One arginine stands out on the surface of the heme-degrading monooxygenase HmoA from Actinomycetes: it projects from a helix and meets both chains of the antibody Fv studied here. All structures and binding outcomes that follow come from computation, and none has been measured.

Target sequence: MGGSGKARVVFLIRIPRERTDEFLRAYDRIRYQVAEGVPGHLVDQVCRSATDPEQWLITSEWSSLAHFEAWERSSDHRELVKPMRECMTEARSLRFAVHEQTSARDRTPARAGAAERSDE

Starting Fv: VH: EVQLVESGGGLVQPGGSLRLSCAASGFTFSDSYMHWVRQAPGKGLEWVAYINPKKQRTSYADSVKGRFTISADTSKNTAYLQMNSLRAEDTAVYYCAREGYGFLSGGYMEYWGQGTLVTVSS VL: DIQMTQSPSSLSASVGDRVTITCRASQSISSWLAWYQQKPGKAPKLLIYSASNLQSGVPSRFSGSRSGTDFTLTISSLQPEDFATYYCQQDSSSTFTFGQGTKVEIK

Predicted starting complex, target first:
Amino acid sequence: MGGSGKARVVFLIRIPRERTDEFLRAYDRIRYQVAEGVPGHLVDQVCRSATDPEQWLITSEWSSLAHFEAWERSSDHRELVKPMRECMTEARSLRFAVHEQTSARDRTPARAGAAERSDE
Amino acid sequence: EVQLVESGGGLVQPGGSLRLSCAASGFTFSDSYMHWVRQAPGKGLEWVAYINPKKQRTSYADSVKGRFTISADTSKNTAYLQMNSLRAEDTAVYYCAREGYGFLSGGYMEYWGQGTLVTVSS
Amino acid sequence: DIQMTQSPSSLSASVGDRVTITCRASQSISSWLAWYQQKPGKAPKLLIYSASNLQSGVPSRFSGSRSGTDFTLTISSLQPEDFATYYCQQDSSSTFTFGQGTKVEIK
Repeated sequence: MGGSGKARVVFLIRIPRERTDEFLRAYDRIRYQVAEGVPGHLVDQVCRSATDPEQWLITSEWSSLAHFEAWERSSDHRELVKPMRECMTEARSLRFAVHEQTSARDRTPARAGAAERSDE
Repeated sequence: EVQLVESGGGLVQPGGSLRLSCAASGFTFSDSYMHWVRQAPGKGLEWVAYINPKKQRTSYADSVKGRFTISADTSKNTAYLQMNSLRAEDTAVYYCAREGYGFLSGGYMEYWGQGTLVTVSS
Repeated sequence: DIQMTQSPSSLSASVGDRVTITCRASQSISSWLAWYQQKPGKAPKLLIYSASNLQSGVPSRFSGSRSGTDFTLTISSLQPEDFATYYCQQDSSSTFTFGQGTKVEIK
């Protein structure tokens, strides 16, 4: 079911401009510990809005939603994320099952064979 | 379902000792932050202590440091509060509570037991 | 040490009234504040966490907001079951501090 496929987790957060450096340092202190030590963690991205300098997105991909939930329920999670959380004025958490995924690196020789047709 | 059941309250003389228990079910006890919060009659809420059994991490309010000890038995899914050198001002209903797990709910008491009354009087 | 000051200490209101309760922190705590409801003889119940997030199962007439170090709990249309005492609470690495409470009574 949903636990067998990849999951995407999104935190929509606001960070005051004066706390941006503090937030990024807090993330920097823990990012590799999470990436290297948490089962099922695949990628993290910290993104800043192109139009609102206080609006940010933290998004992560997991082998399954169950992997994320196990991490979220752990005391390691609580302790490691608290400094980042303290920099935020607002936060929402959203969870998704990855239904479809397309990547440029998944392009195969089959496209090369199909692209022998001039219409591309 | 999450359930928390406190027991062990009662009447005790000043200077005495008492041990409270909080039996837990419906969640992973060993890696949860379990709290004691007390409420004196007619008064507000006062945080007392927490424990995370897996990390063996504890913390205490200044008003109880050196007199109270929080502990846990993960084989019984039970947290304990050992209260020594009890004083009249320790008279209260003692609640156990489980802290929220989520990024946004950590630090807040998501589930509460119904409490157990401790009365310290001569 | 962070002090949480609630106001008012008590209020009287009628069913259907809009009720606001405030909690002021003695220093910045960002948005990391919860609101609890407690009825006589019962355990507290979490209503709102992280200033504005509604706990599962809590009616939508409850809402929370923040302006600086001032936090507000609002009940948009008071119901009979809402007569209770309300507490704010912040977390900190050394202690967890509750406000002194606000009692909401029937007028």

Residues are numbered sequentially along each chain, not by an antibody scheme. Antibody residues are labelled heavy-chain or light-chain, and all others belong to the target. The arginine is Arg85, which lies between the polar helical stretch from Glu72 to Lys82 and a nonpolar patch formed by Phe11, Val81 and Met88. Each variant is made from the best design so far, called the parent.

## Variant 1: heavy-chain positions 101 and 103

Benchmarked against the parent, the heavy-chain Tyr101Thr/Phe103Tyr variant ranks far lower for predicted binding. In the parent, heavy-chain Tyr101 rests against Arg73, while heavy-chain Phe103 nestles among Phe11, Val81, Arg85 and Met88. The variant cannot be placed reliably on the target, so its contacts are unknown and neither substitution can be singled out.

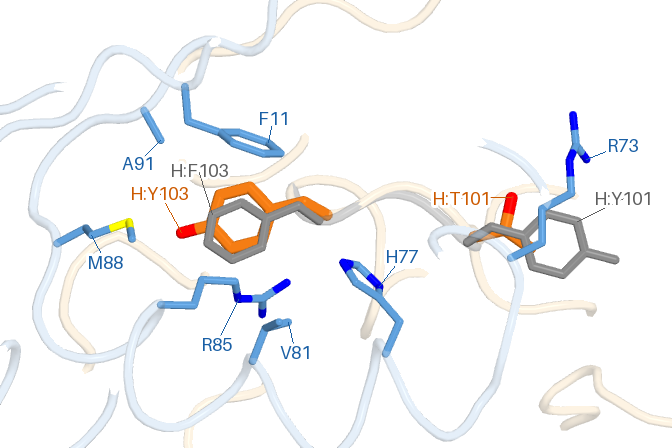
Heavy-chain Tyr101Thr/Phe103Tyr is overlaid on the parent's pose near Phe11, Arg73 and Arg85, with old side chains gray, new ones orange and target residues blue. The close-ups each come from a single predicted structure, whose polar contacts are dashed; the discussion ignores those that don't recur across predictions.

## Variant 2: an aromatic residue in each chain

Carrying heavy-chain Tyr33Gln/light-chain Trp32His, the Fv is predicted to bind far worse than the parent. Heavy-chain Tyr33 lies against Ser75 and Arg78 and hydrogen-bonds to Glu79. Light-chain Trp32 covers Arg85 and Met88 and bonds to the Arg85 backbone. The smaller replacements may offer too little surface, although no dependable model shows this.

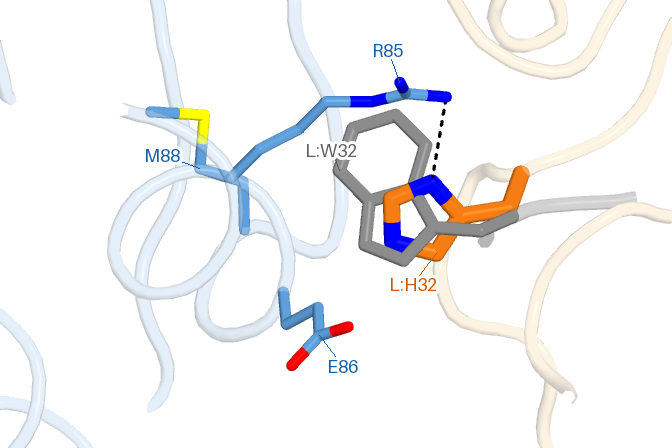
Light-chain Trp32His is shown with Arg85, Glu86 and Met88.

## Variant 3: heavy-chain 108 and light-chain 30

Introducing heavy-chain Tyr108His/light-chain Ser30Asn decreases the predicted affinity. Heavy-chain Tyr108 only grazes Arg85, and light-chain Ser30 hydrogen-bonds to the Met88 backbone. The variant's binding geometry is uncertain, which leaves the cause open.

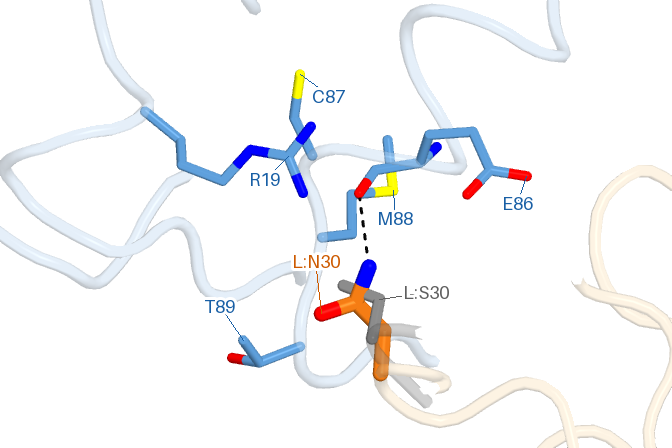
Light-chain Ser30Asn is shown with Arg19, Met88 and Thr89.

## Variant 4: heavy-chain positions 52 and 107

Incorporating heavy-chain Asn52His/Gly107Ala is expected to reduce affinity sharply. Heavy-chain Asn52 just brushes Ser75, and heavy-chain Gly107 has no lasting target contact, so the parent's contacts do not explain the loss. Glycine permits backbone angles that alanine disfavors, but without a trustworthy model a distorted loop is only a possibility.

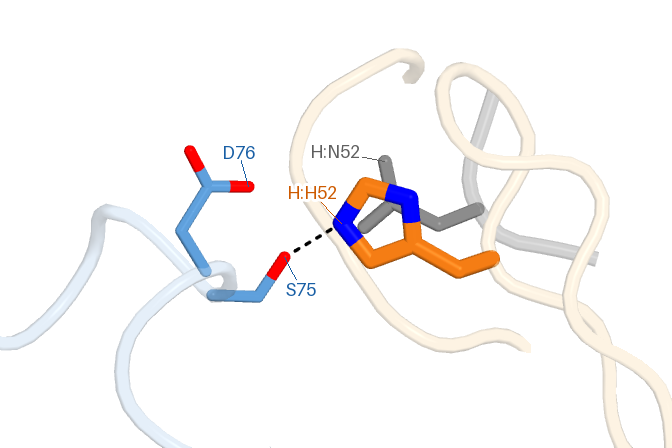
Heavy-chain Asn52His is shown with Ser75 and Asp76.

## Variant 5: heavy-chain position 106

If heavy-chain Gly106Leu is introduced, binding is predicted to improve. The glycine in CDR-H3 offers only a backbone hydrogen bond to Arg85. Leucine keeps that bond and adds a side chain that leans on Arg78. Arginine has a hydrocarbon stem beneath its charged tip, and covering it plausibly accounts for the gain. Among smaller shifts, light-chain Trp32 gains a bond to the Met88 backbone and heavy-chain Phe103 loses its backbone bond to Glu72. This variant becomes the parent.

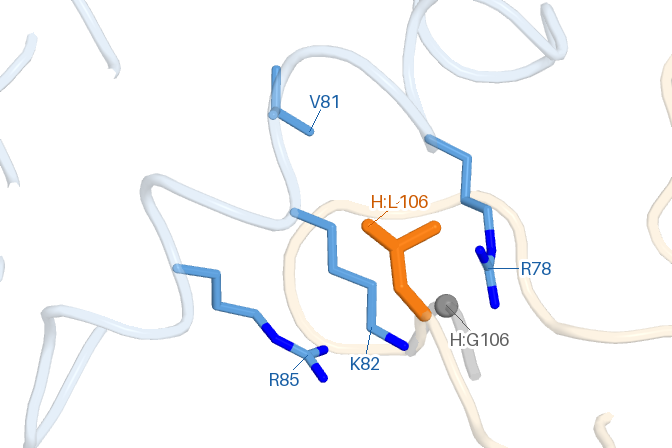
Heavy-chain Gly106Leu is shown with Arg78, Val81, Lys82 and Arg85.

## Variant 6: heavy-chain tyrosines 33 and 101

The heavy-chain Tyr33Ser/Tyr101Asp variant, built from the new parent, is by far the weaker binder in the prediction. It removes the ring lying against Arg78 and Glu79 and the ring against Arg73. Aspartate might seem a good partner for an arginine, but no credible arrangement emerges, and both short side chains may simply leave gaps.

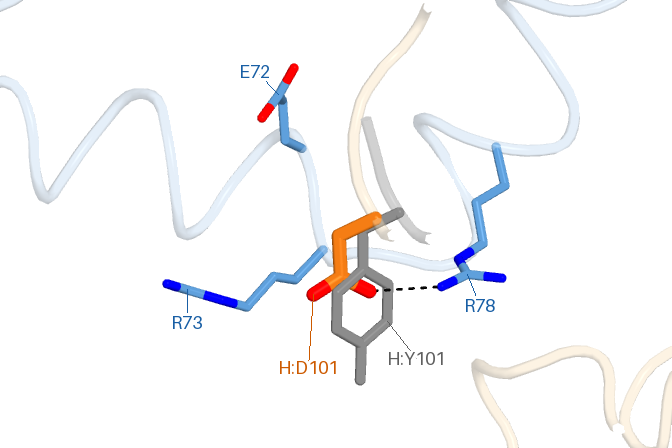
Heavy-chain Tyr101Asp is shown with Glu72, Arg73 and Arg78.

## Variant 7: heavy-chain positions 33 and 52

Set beside the parent, the heavy-chain Tyr33Glu/Asn52Tyr variant ranks lower for computed binding. Heavy-chain Glu33 trades the ring's contacts with Arg78 and Glu79 for a salt bridge to Lys82, while heavy-chain Tyr52 takes over the hydrogen bond to Glu79. Heavy-chain Arg57 now sits near the like-charged Lys82, and heavy-chain Asp31 loses contacts at Ser74 and Ser75. The new interactions apparently do not repay these costs.

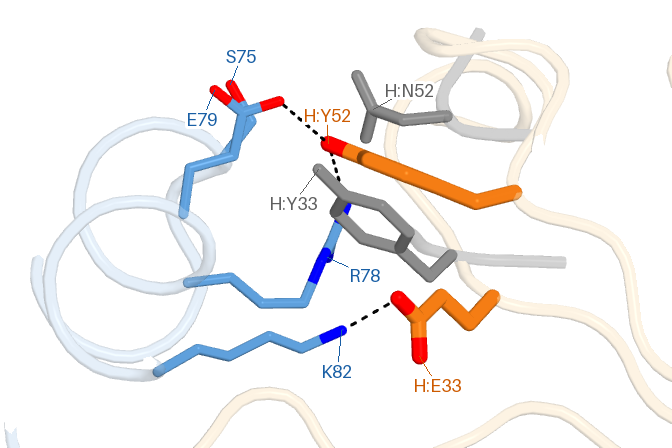
Heavy-chain Tyr33Glu/Asn52Tyr is shown with Ser75, Arg78, Glu79 and Lys82.

## Variant 8: heavy-chain positions 102 and 103

With heavy-chain Gly102Arg/Phe103Tyr, the Fv is predicted to bind much worse than the parent. Heavy-chain Gly102 skims Glu72 and His77, right beside the phenylalanine in the nonpolar patch. A long, charged side chain could crowd this spot, but the complex is too uncertain to separate that effect from the tyrosine's.

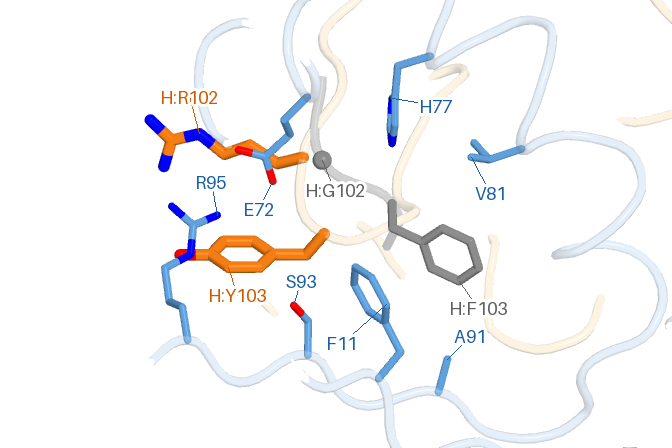
Heavy-chain Gly102Arg/Phe103Tyr is shown with Phe11, Glu72, His77 and Val81.

## Variant 9: heavy-chain 101 and light-chain 96

Introducing heavy-chain Tyr101Thr/light-chain Phe96Lys lowers the modelled affinity. Heavy-chain Thr101 keeps the contact with Arg73 and adds hydrogen bonds to the Glu72 backbone and, through its own backbone, to His77. Light-chain Lys96 loses the phenylalanine's faint contact with Arg78, and heavy-chain Tyr33 loses its bond to Glu79. Position 96 usually lies where the two antibody chains meet, so a charge there may be the liability, though this is not tested separately.

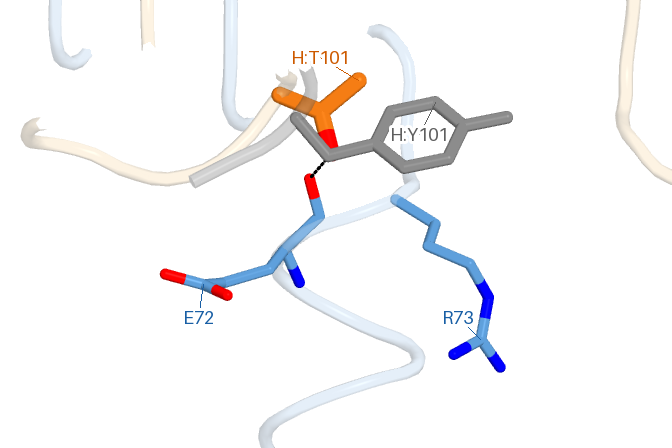
Heavy-chain Tyr101Thr is shown with Glu72 and Arg73.

## Variant 10: heavy-chain 33 and light-chain 30

Incorporating heavy-chain Tyr33Leu/light-chain Ser30Trp is expected to cut affinity severely. Leucine cannot reproduce the tyrosine's hydrogen bond to Glu79, and tryptophan puts a bulky double ring where serine bonds to the Met88 backbone. Either could matter, since the modelling settles on no reliable placement.

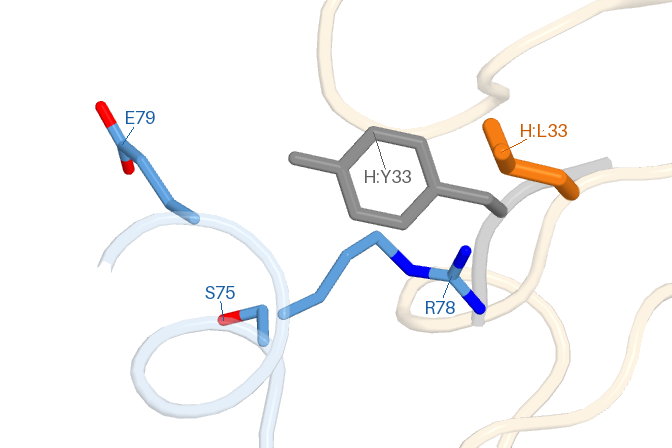
Heavy-chain Tyr33Leu is shown with Ser75, Arg78 and Glu79.

## Variant 11: arginine and proline in the CDR1 loops

If heavy-chain Tyr33Arg/light-chain Ser30Pro is introduced, predicted binding weakens greatly. Heavy-chain Arg33 still touches Arg78, but brings one positive charge close to another and no longer engages Glu79. Light-chain Pro30 gives up the bond to the Met88 backbone, and heavy-chain Asp31 loses its bonds to Ser75. Repulsion and lost hydrogen bonding probably both contribute.

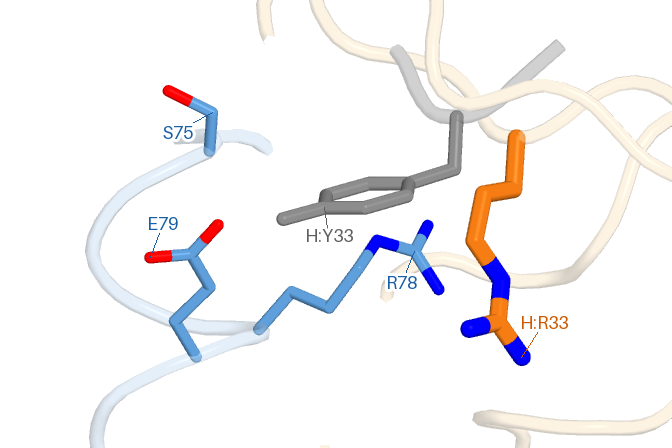
Heavy-chain Tyr33Arg is shown with Ser75, Arg78 and Glu79.

## Variant 12: heavy-chain position 103

The heavy-chain Phe103Tyr variant differs from the parent by one hydroxyl group and is the weaker predicted binder. The ring still meets Phe11, Val81, Arg85 and Met88, but the backbone hydrogen bond to Arg85 disappears. A hydroxyl is costly to bury without a partner and may nudge the loop out of position. This substitution could therefore explain part of the losses in variants 1 and 8.

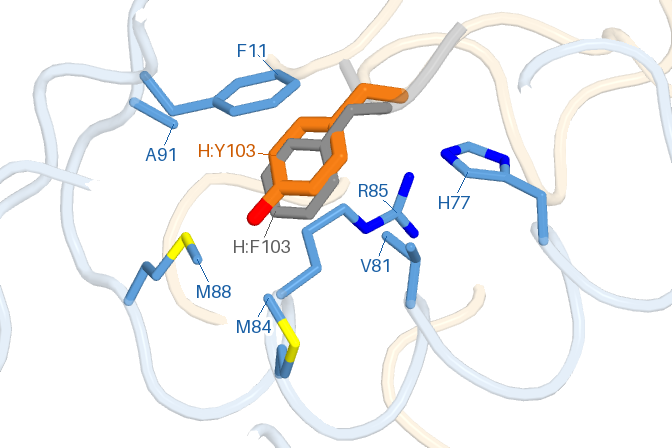
Heavy-chain Phe103Tyr is shown with Phe11, Val81, Arg85 and Met88.

## Variant 13: heavy-chain positions 31 and 33

Compared with the parent, the heavy-chain Asp31Ser/Tyr33Asn variant ranks far lower for predicted binding. Heavy-chain Asp31 touches Ser74 and hydrogen-bonds to both the side chain and backbone of Ser75, while heavy-chain Tyr33 holds Arg78 and Glu79. Shortening both may loosen the grip of CDR-H1 on this helix, but the variant yields no model firm enough to check.

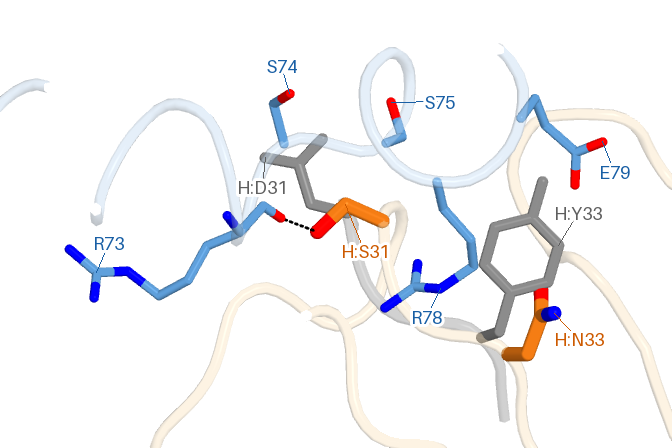
Heavy-chain Asp31Ser/Tyr33Asn is shown with Ser74, Ser75, Arg78 and Glu79.

## Variant 14: heavy-chain positions 101 and 102

Carrying heavy-chain Tyr101Gln/Gly102Ser, the Fv is predicted to bind better than the parent. Heavy-chain Gln101 stays against Arg73 and adds a hydrogen bond to its backbone, and heavy-chain Ser102 turns a glancing contact with Glu72 into a closer one. Nearby, heavy-chain Asn52 gains bonds to Ser75 and Glu79, while heavy-chain Asp31 now holds Ser75 backbone to backbone. Neutral polar side chains seem to suit this edge of the site, though the two share the credit. Both are carried forward.

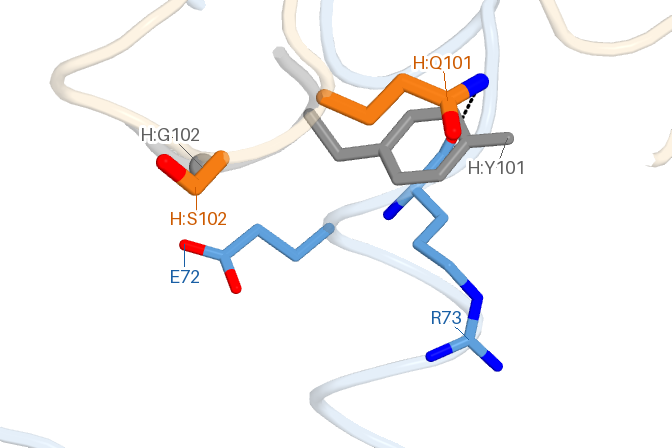
Heavy-chain Tyr101Gln/Gly102Ser is shown with Glu72 and Arg73.

## Variant 15: another side chain at heavy-chain 103

Introducing heavy-chain Phe103Val decreases the computed affinity. Valine still touches Phe11, Val81 and Arg85, but it no longer reaches Met88, and a backbone bond to Glu72 that is present in this parent is lost. Taken with the tyrosine result, this suggests that the patch needs a side chain that is both large and nonpolar.

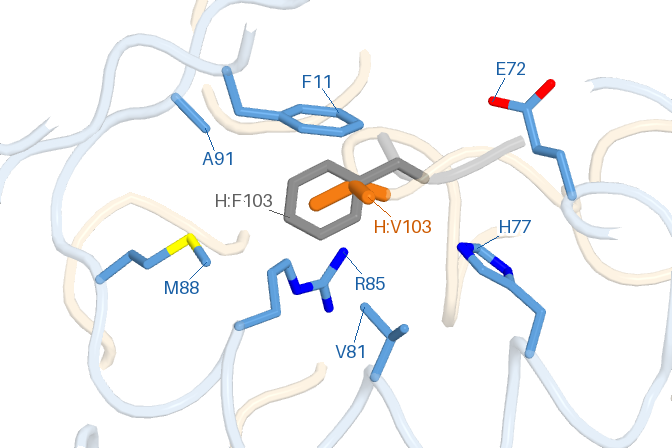
Heavy-chain Phe103Val is shown with Phe11, Val81, Arg85 and Met88.

## Variant 16: light-chain positions 30 and 92

Incorporating light-chain Ser30Tyr/Ser92Thr is expected to boost affinity. Light-chain Tyr30 gives up the serine's bond to the Met88 backbone, but spreads its ring over Pro16, Met88 and Thr89 and hydrogen-bonds to Arg19. Light-chain Ser31 and Trp32 gain contact with Glu90. Light-chain Thr92, like the serine before it, scarcely reaches Glu86. The contacts point to the tyrosine, although it is not tested alone. This variant becomes the parent.

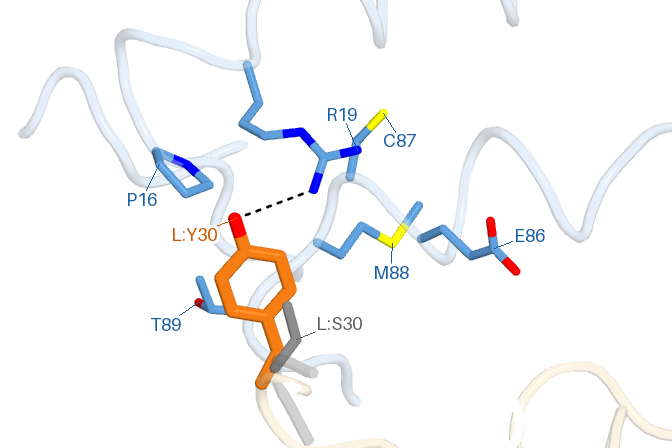
Light-chain Ser30Tyr is shown with Pro16, Arg19, Met88 and Thr89.

## Variant 17: heavy-chain 53 and light-chain 91

If heavy-chain Pro53Thr/light-chain Asp91Asn is introduced, predicted binding improves. Light-chain Asn91 exchanges salt bridges with Lys82 and Arg85 for a hydrogen bond to Lys82. Heavy-chain position 53 has no persistent target contact before or after, but heavy-chain Lys54 now leans on Asp76 and heavy-chain Phe103 on His77. The contacts do not clearly explain the gain. A neutral amide may be cheaper to bury than a charge, or replacing the proline may let CDR-H2 settle. Both substitutions are kept.

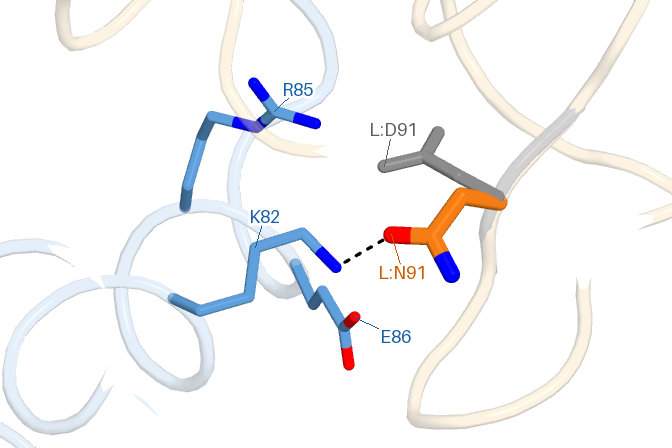
Light-chain Asp91Asn is shown with Lys82, Arg85 and Glu86.

## The resulting design

Variant 17 is the best design overall. It combines heavy-chain Pro53Thr/Tyr101Gln/Gly102Ser/Gly106Leu with light-chain Ser30Tyr/Asp91Asn/Ser92Thr. Its interface is modelled with confidence, and it is predicted to bind far better than the starting Fv.

Final Fv: VH: EVQLVESGGGLVQPGGSLRLSCAASGFTFSDSYMHWVRQAPGKGLEWVAYINTKKQRTSYADSVKGRFTISADTSKNTAYLQMNSLRAEDTAVYYCAREGQSFLSLGYMEYWGQGTLVTVSS VL: DIQMTQSPSSLSASVGDRVTITCRASQSIYSWLAWYQQKPGKAPKLLIYSASNLQSGVPSRFSGSRSGTDFTLTISSLQPEDFATYYCQQNTSSTFTFGQGTKVEIK

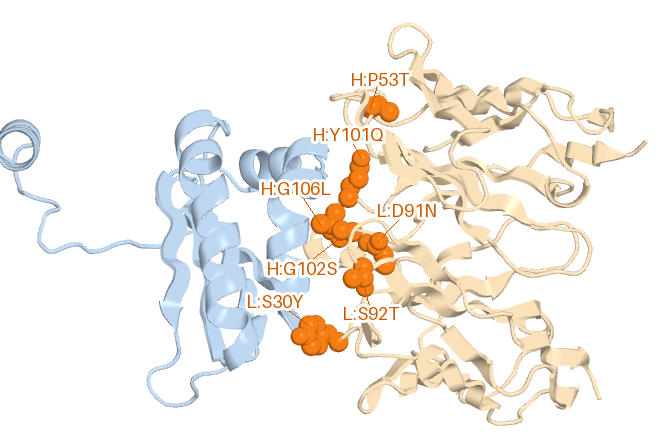
The whole final complex is shown with the target pale blue, the Fv pale orange and the side chains that differ from the start as orange spheres.

## What the target asks of a binder

The predictions favor surrounding Arg85 with nonpolar side chains and backbone hydrogen bonds. The clearest evidence comes from single substitutions: phenylalanine at heavy-chain 103 suits the Phe11, Val81 and Met88 patch better than tyrosine or valine, and leucine at heavy-chain 106 outdoes glycine beside Arg78. Light-chain Trp32 covers Arg85 from the other chain.

Paired substitutions give less certain support to tyrosine at light-chain 30, glutamine and serine at heavy-chain 101 and 102, and a neutral amide at light-chain 91. Tyrosine appears worth keeping at heavy-chain 33, since every variant replacing it fares worse, although each carries a second substitution. Along the polar helix, the final model has heavy-chain Asp31 bonding to Ser75, heavy-chain Glu99 pairing with Arg78, and heavy-chain Lys54, Lys55 and Arg57 meeting the acidic Asp76 and Glu79.

The predictions argue against shrinking the ring at heavy-chain 103 or adding a hydroxyl to it and, more tentatively, against placing positive charge beside Arg78 or Lys82. Despite this site's many charges, they favor close, well-matched surface contact over simply adding salt bridges.